Designing a minibinder against EngB

The target surface covered here is a stretch of helix and its neighboring loops, including the chain's tail, where acidic side chains mingle with aromatic and greasy ones. It belongs to the probable GTP-binding protein EngB from Ferroacidibacillus organovorans. The binder is an 80-residue design that meets it with two helices.

Target sequence: MIIKAAEFLTSAVTKEQFPEADRPELAMVGRSNVGKSSLINRMLNRRRLARTSATPGKTQTLNFYDINQTFRLVDLPGYGYANVRKSIRSEFGPMIEGYLTDRETLVWVIQLIDIRHPPSALDCDVSAYLQSIFYERHVIAATKADKIARGAYARQQHVIRKDLHLEADHPIFLTSADSGYGIDALWEHVEGRLSKGQSDVGDLL

Starting binder: RRRRRRRRRRYRRRKRGIKKQIKGVRKVLRDARELWQYLKKNGASKRARKAVKSYAKSLRKQAYKLFRQLLKVRRLLARA

Structure prediction before any mutation:
């Protein structure tokens, strides 16, 4: 994927604020502090386009970015901000759930998992939820790959696949925002549905 | 050793059963999606579209529950 243009479009806190569903969308989701904003900026070849929220308890927002005037990247709120939360019902409000279940042009959901640790119980619950909606359109990006030895990559990938109950061919991409490792492979996997006429991938309930 | 093998066989059977149920729910959900698109394209009533959407919502909840059960059985197999 060559990123020719990447621009912030809008923030939404209600469904009425969503941009028109006229192009394919790729959503990014992960636990707070998993490195989502850093990965987004690296994927888009930008430094400060996506921002990490610093305010606890802030209203959940979706941030929409127009990419190459052909598709959108959608930044979902981080989950698991409070240590006591253990279920999707306590993490995502009706607006976020409605986006995930009803957005007709949403073609990919990339769930970020910090490769340094086994998935948390909440990571597992979110994964189960996303798999139930998206099936093969759910992708794992294991973040912070530069923080572990390359000899550990296969072991940590196996842990993630096993703990999230992913099929042997479920896509898992080891990535590093800092080094850029794995970014091209991630783009190569998802880009085909982002550049086609999108009627056959936008049929979601 | 023999008790462990029996326990592992039970969990494997349960795992296969849950996977079969997930596959079944996915098929029905795919059919519901096709029906919803057909109704939308052909101007079906709001009531008809809402009924299919509600049914699809219940199917997604069922699939989610099955995936959670699958995660639990996988953890039991790892310990067996």
């Amino acid at each position: 994927m060559i990123i020719k243009a990447a621009e912030f479009l809008t923030s939404a806190v209600t469904k009425e604020q969503f941009p028109e569903a006229d192009r394919p969308e790729l959503a990014m989701v992960g636990r707070s502090n998993v490195g989502k904003s850093s990965l987004i900026n690296r994927m888009l070849n930008r430094r400060r386009l996506a921002r990490t929220s610093a305010t606890p308890g802030k209203t959940q927002t979706l941030n929409f970015y127009d990419i190459n005037q052909t598709f959108r990247l959608v930044d979902l709120p981080g989950y698991g901000y409070a240590n006591v939360r253990k279920s999707i019902r306590s993490e995502f409000g009706p607006m976020i759930e409605g986006y995930l279940t009803d957005r007709e042009t949403l073609v990919w959901v990339i769930q970020l998992i910090d490769i340094r640790h086994p998935p948390s119980a909440l990571d597992c619950d979110v994964s189960a939820y996303l798999q139930s909606i998206f099936y093969e359109r759910h992708v794992i990006a294991a973040t912070k790959a530069d923080k572990i030895a390359r000899g550990a990559y296969a072991r940590q990938q196996h842990v993630i696949r096993k703990d999230l109950h992913l099929e042997a061919d479920h896509p898992i991409f080891l990535t590093s925002a800092d080094s850029g490792y794995g970014i091209d492979a991630l783009w190569e996997h998802v880009e085909g549905r982002l550049s086609k006429g999108q009627s056959d991938v936008g049929d979601l309930l | 050793r023999r008790r462990r093998r029996r326990r592992r066989r039970r969990y494997r059977r349960r795992k296969r059963g849950i996977k079969k149920q997930i596959k079944g729910v996915r098929k029905v959900l795919r059919d519901a999606r096709e029906l919803w698109q057909y109704l939308k394209k052909n101007g079906a009533s709001k009531r008809a579209r809402k009924a299919v959407k509600s049914y699809a919502k219940s199917l997604r909840k069922q699939a989610y529950k099955l995936f959670r059960q699958l995660l639990k059985v996988r953890r039991l197999l790892a310990r067996a």

All structures are computed, and each outcome comes from comparing predicted interfaces, not from measurement. Every round mutates the template, meaning the best design so far, and is judged against it. Mutations always refer to the binder.

1. Q: Would R33T with R60Y be a step backward for this binder? A: Yes, predicted binding worsens greatly. In the template, R33 on helix 1 rests against target L205, and R60 on helix 2 against target I133. The variant has no reliable placement on the target, and either mutation could be responsible.

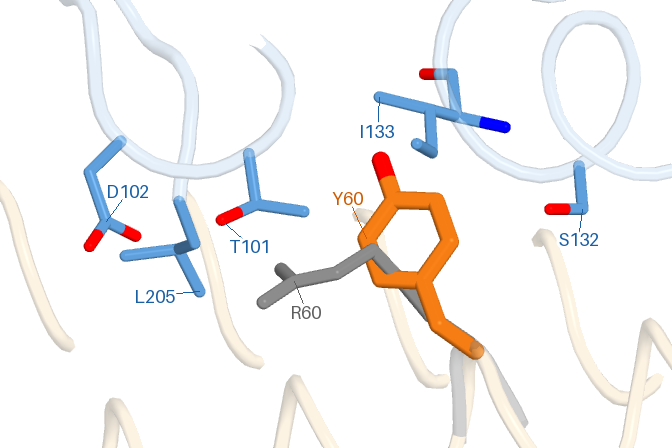
R60Y, overlaid on the template's pose near target S132, I133 and L205, with the old side chain gray, the new one orange and target residues blue, as in all close-ups. In every panel, a dashed line is a polar contact in that particular model; the text follows the consensus of the predictions, so the two can differ.

2. Q: Does K15I impair binding to the target? A: No, predicted binding is left about as it was. K15, on helix 1, only grazes target H165, and isoleucine makes no lasting contact, so the position seems peripheral. The template keeps its lysine.

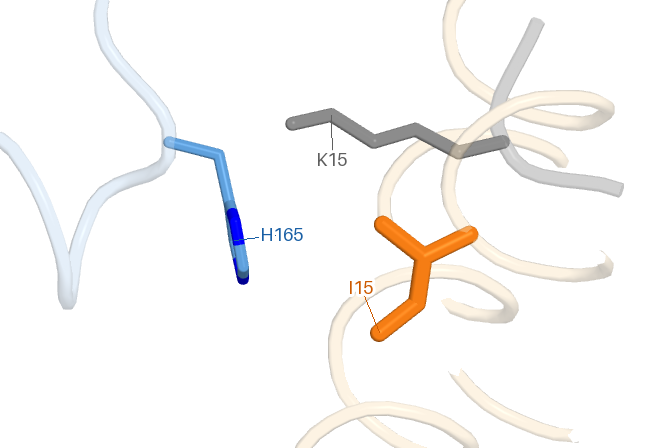
K15I with target H165.

3. Q: Assuming the R33Y and R68V variant were built, would it beat the template? A: Probably not; it is predicted to fall far short. R68, on helix 2, forms a salt bridge with target D125, which valine cannot do. That loss may matter, but R33 changes too, and the variant's position is too uncertain to separate the effects.

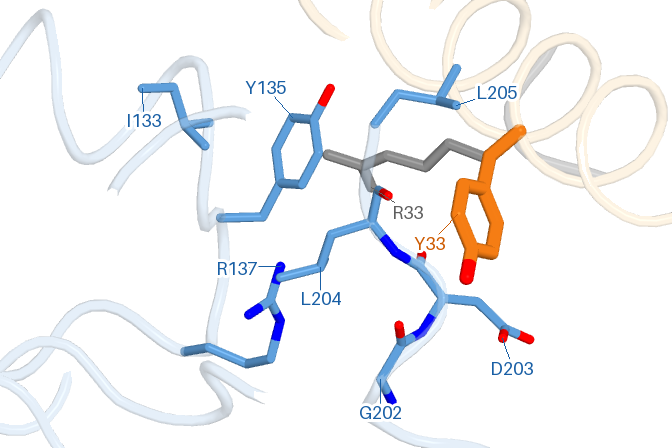
R33Y, overlaid on the template's pose near target Y135, R137 and L205.

4. Q: Would R33M with L70V set the binder back? A: Yes, and the predicted setback is large. Methionine removes a positive charge that sits near target R137, which looks attractive on paper, while valine shortens the helix 2 side chain leaning on target H165. No trustworthy complex emerges to show what either does.

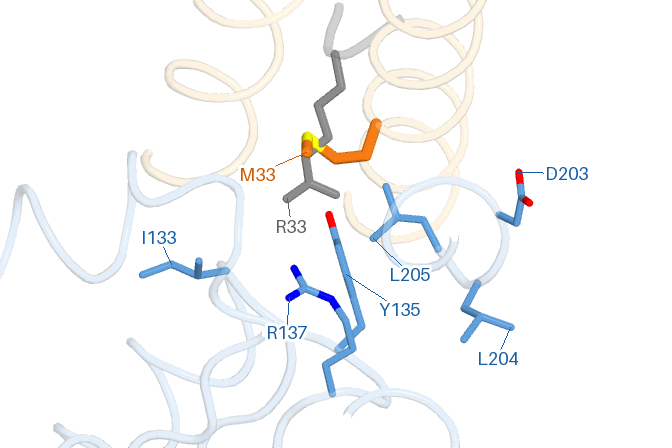
R33M near target Y135, R137 and L205.

5. Q: Do R26E and R60F impair binding? A: Yes, modelled binding suffers badly. R26, on helix 1, lies against target Y135, and glutamate reverses its charge beside a largely acidic surface. Phenylalanine puts a rigid ring where flexible R60 meets target I133. Either might explain why the variant finds no clear docking position.

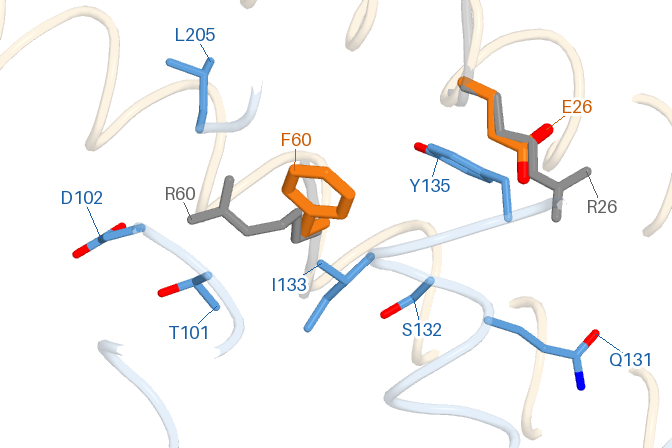
R60F and R26E, overlaid on the template's pose near target S132, I133 and Y135.

6. Q: If the Y64I and R68Q variant were made, would it outdo the template? A: Probably not; it is expected to bind much less well. Y64, on helix 2, covers target A128 and Y129 and hydrogen-bonds to target D125. The pair removes that ring and hydroxyl along with the charge of R68, plausibly loosening the hold on D125 from two sides.

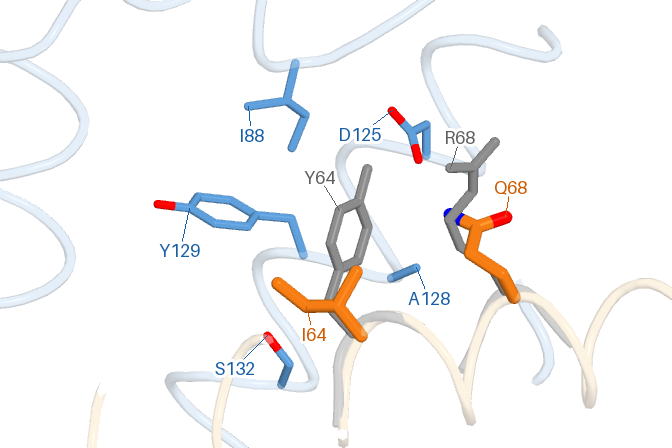
Y64I and R68Q, overlaid on the template's pose near target D125, A128 and Y129.

7. Q: Would R33M alone be a step backward? A: Yes, predicted binding worsens, though less than in round 4, which suggests that L70V adds a cost there. The binder again lacks a dependable placement. Arginine apparently offers more than its contact with target L205, perhaps attraction to nearby acidic residues that outweighs repulsion from target R137.

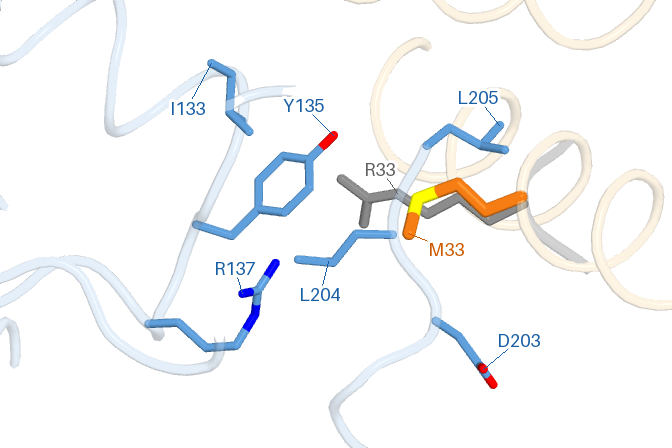
R33M, overlaid on the template's pose near target Y135, R137 and L205.

8. Q: Do R60Y and R75Y impair binding? A: Yes, the prediction is plainly poorer. R75, on helix 2, has no consistent target contact to lose, so suspicion falls on the ring replacing R60 beside target I133. Without a credible bound structure or either mutation alone, that remains a guess.

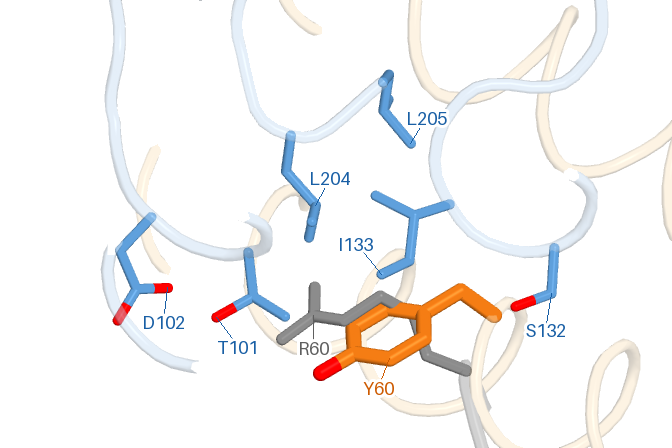
R60Y near target S132, I133 and L205.

9. Q: Assuming the A56E and R68M variant were built, would it beat the template? A: Probably not; it trails far behind in the prediction. A56, on helix 2, just brushes target L205, a greasy neighbor that seems ill suited to glutamate. Methionine keeps much of the reach of R68 but cannot pair with the charge of target D125. The variant's placement is unresolved.

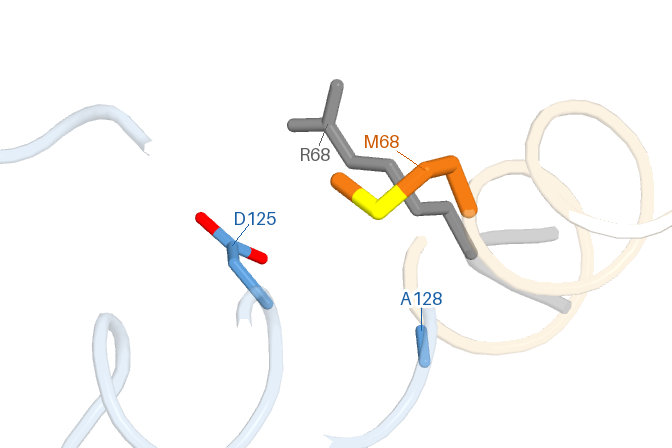
R68M near target D125 and A128.

10. Q: Would K40E with L70V be a step backward? A: Yes, computed binding worsens. K40, on helix 1, holds no stable contact, though reversing its charge could weaken long-range attraction to the target's acidic groups. Valine may also reach target H165 less well than L70 does. Neither idea can be checked, as the complex is poorly defined.

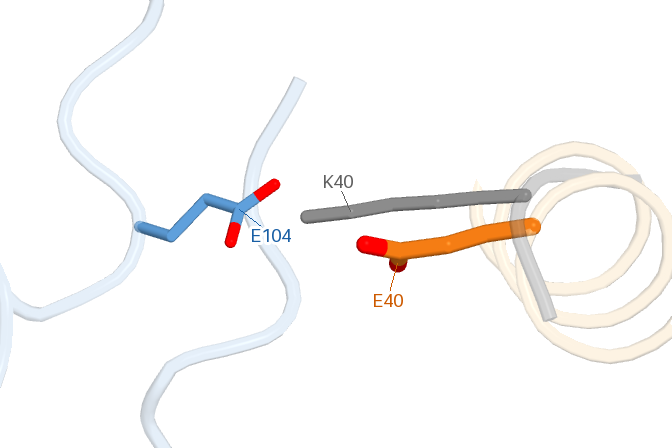
K40E, overlaid on the template's pose near target E104.

11. Q: Does R60T on its own impair binding? A: Yes, severely, according to the prediction. This one change leaves the binder without a convincing placement. Threonine is short, branches close to the backbone and is a poor helix former, so it may fail to fill the space that R60 occupies beside target I133.

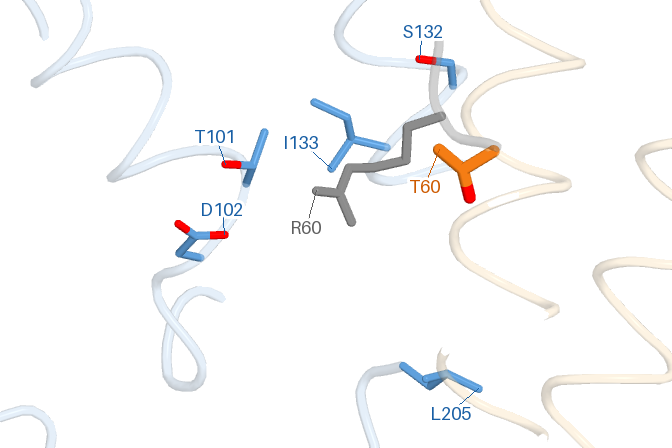
R60T near target S132, I133 and L205.

12. Q: If the R68H variant were made, would it outdo the template? A: Probably not; it is predicted to be far weaker, with no settled binding position. Histidine is shorter than arginine and mostly uncharged, making it a poor partner for target D125. Together with rounds 3, 6 and 9, this suggests that the starting design leans heavily on that salt bridge.

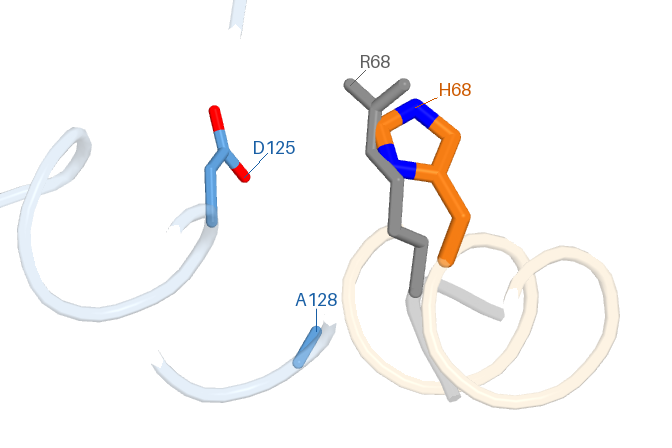
R68H near target D125 and A128.

13. Q: Would A63G with R75Y set the binder back? A: Yes, predicted binding declines and the docking becomes uncertain. Glycine removes the methyl group that A63 rests on target S132 and may loosen helix 2. R75Y also sheds a positive charge, so glycine cannot be blamed alone.

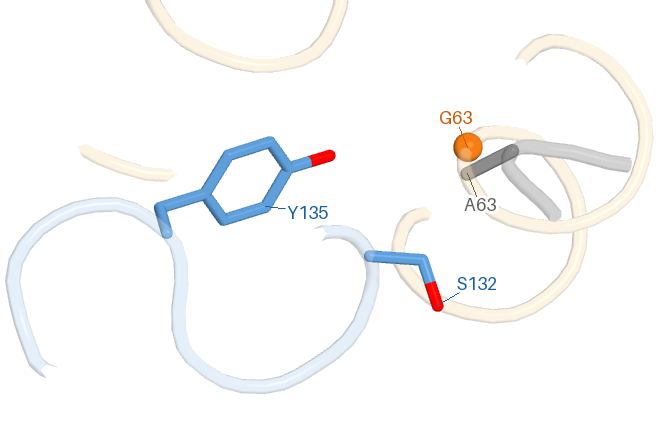
A63G near target S132 and Y135.

14. Q: Do R26A and R33F impair binding? A: Yes, modelled binding is plainly weaker, with no reliable complex. Alanine gives up the long side chain lying on target Y135, and phenylalanine replaces the arginine against target L205. Every R33 replacement tried belongs to a poorer variant, consistent with a need for its charge.

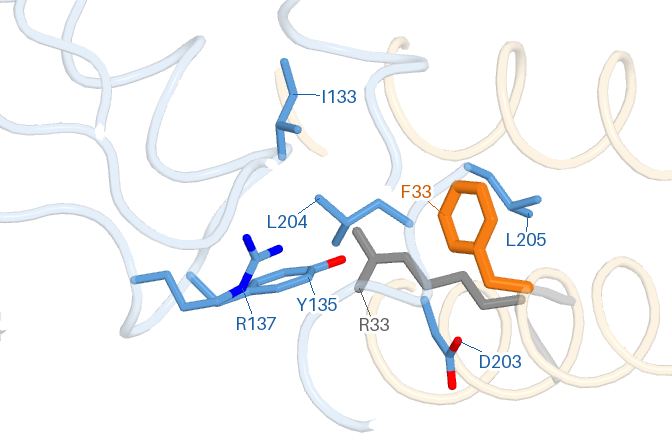
R33F, overlaid on the template's pose near target Y135, R137 and L205.

15. Q: Assuming the L71N variant were built, would it beat the template? A: Most likely, yes, by a wide predicted margin. L71, on helix 2, simply rests on target C124. Asparagine keeps that contact and adds hydrogen bonds to the backbone of C124 and to target H165, while binder R74 gains contact with target D163. The amide seems to satisfy polar groups that leucine cannot, tying a target helix to the adjacent loop. This variant becomes the template.

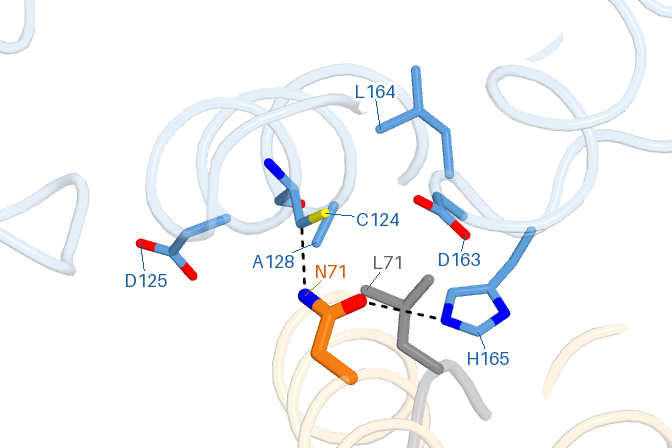
L71N near target C124, D125 and H165.

16. Q: Would A56V with R60L be a step backward? A: No, it is a predicted step forward. Where A56 only skims target L205, valine nestles against both L205 and target Y135. In this template, R60 touches target I133 and hydrogen-bonds to the backbone of target T101 and L204; leucine trades these for contact with target S132 and Y135. The binder shifts, bringing its R26 to target E167 and the backbone of H165, and its R30 into a salt bridge with E167. Binder A63 leaves target S132, F67 leaves target Q131, and Y64 loses its hydrogen bond to target D125. A shared hydrophobic patch around Y135 may outweigh those losses, though neither mutation is tested alone. Both join the template.

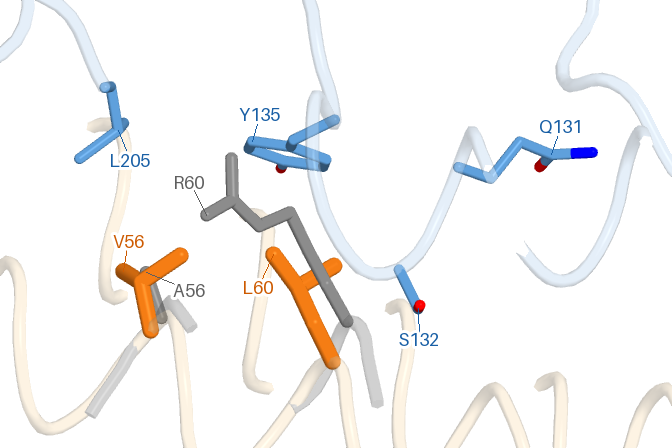
R60L and A56V near target S132, Y135 and L205, with the old binder laid onto the new pose.

17. Q: Do R68L and L70A impair binding? A: No, they improve predicted binding. In this template R68 no longer holds any lasting contact, which probably explains why it can now be replaced, and leucine settles against target D125. Alanine retains only a light touch on target H165, where L70 sits snugly, and binder R74 loses H165 too. Elsewhere, binder W36 gains target L204 and K53 gains target L205. The contacts do not reveal which mutation drives the gain. Both are kept.

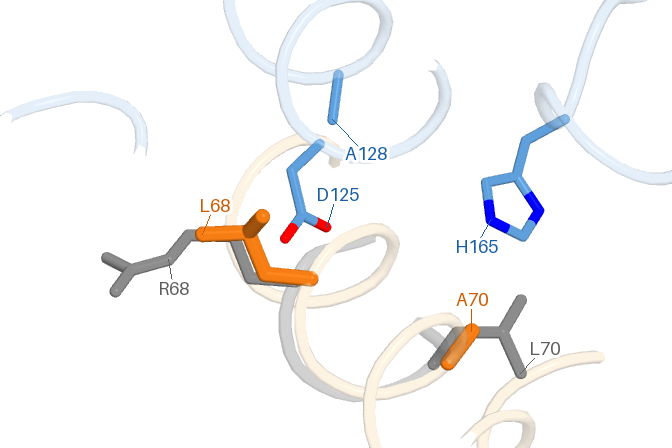
R68L and L70A near target D125, A128 and H165.

The best design carries A56V, R60L, R68L, L70A and L71N. It is predicted to bind far better than the start, with a confidently modelled interface.

Final binder: RRRRRRRRRRYRRRKRGIKKQIKGVRKVLRDARELWQYLKKNGASKRARKAVKSYVKSLLKQAYKLFLQANKVRRLLARA

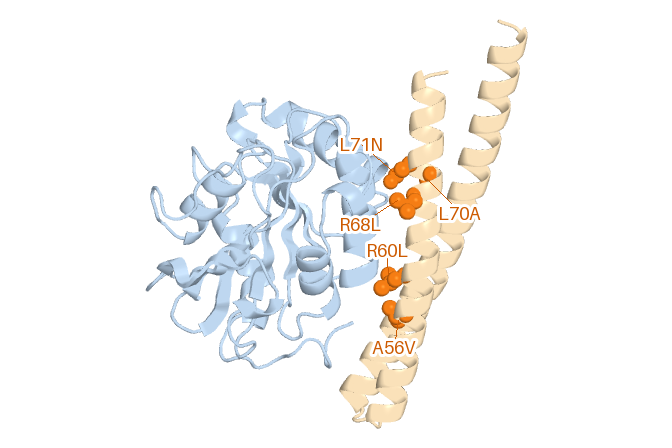
The whole final complex, with the target pale blue, the binder pale orange and side chains that differ from the start as orange spheres.

For this target, the predictions favor a small polar amide at binder position 71, the one improvement traced to a single mutation. In the final model, N71 hydrogen-bonds to target D125, H165 and the backbone of C124. They also favor medium-sized aliphatic side chains at 56 and 60, which join binder L29 around target Y135. Binder aromatics supply further cover: Y64 and F67 over target A128, and W36 on the target's tail from D203 to L205.

Around this core, the models favor long, positive side chains facing the target's acids. Binder R26 and R30 meet target E167, R33 pairs with E136 and D169, R49 with D203 and R75 with D125, while R74 contacts D163.

The predictions argue against removing R33 or placing threonine at 60. On the evidence of paired mutations only, they also disfavor rings at 60, valine at 70, glycine at 63, and glutamate at 26, 40 or 56. Position 68 depends on context: the models favor arginine while it bridges to target D125, and accept leucine once that bridge is gone and N71 is in place.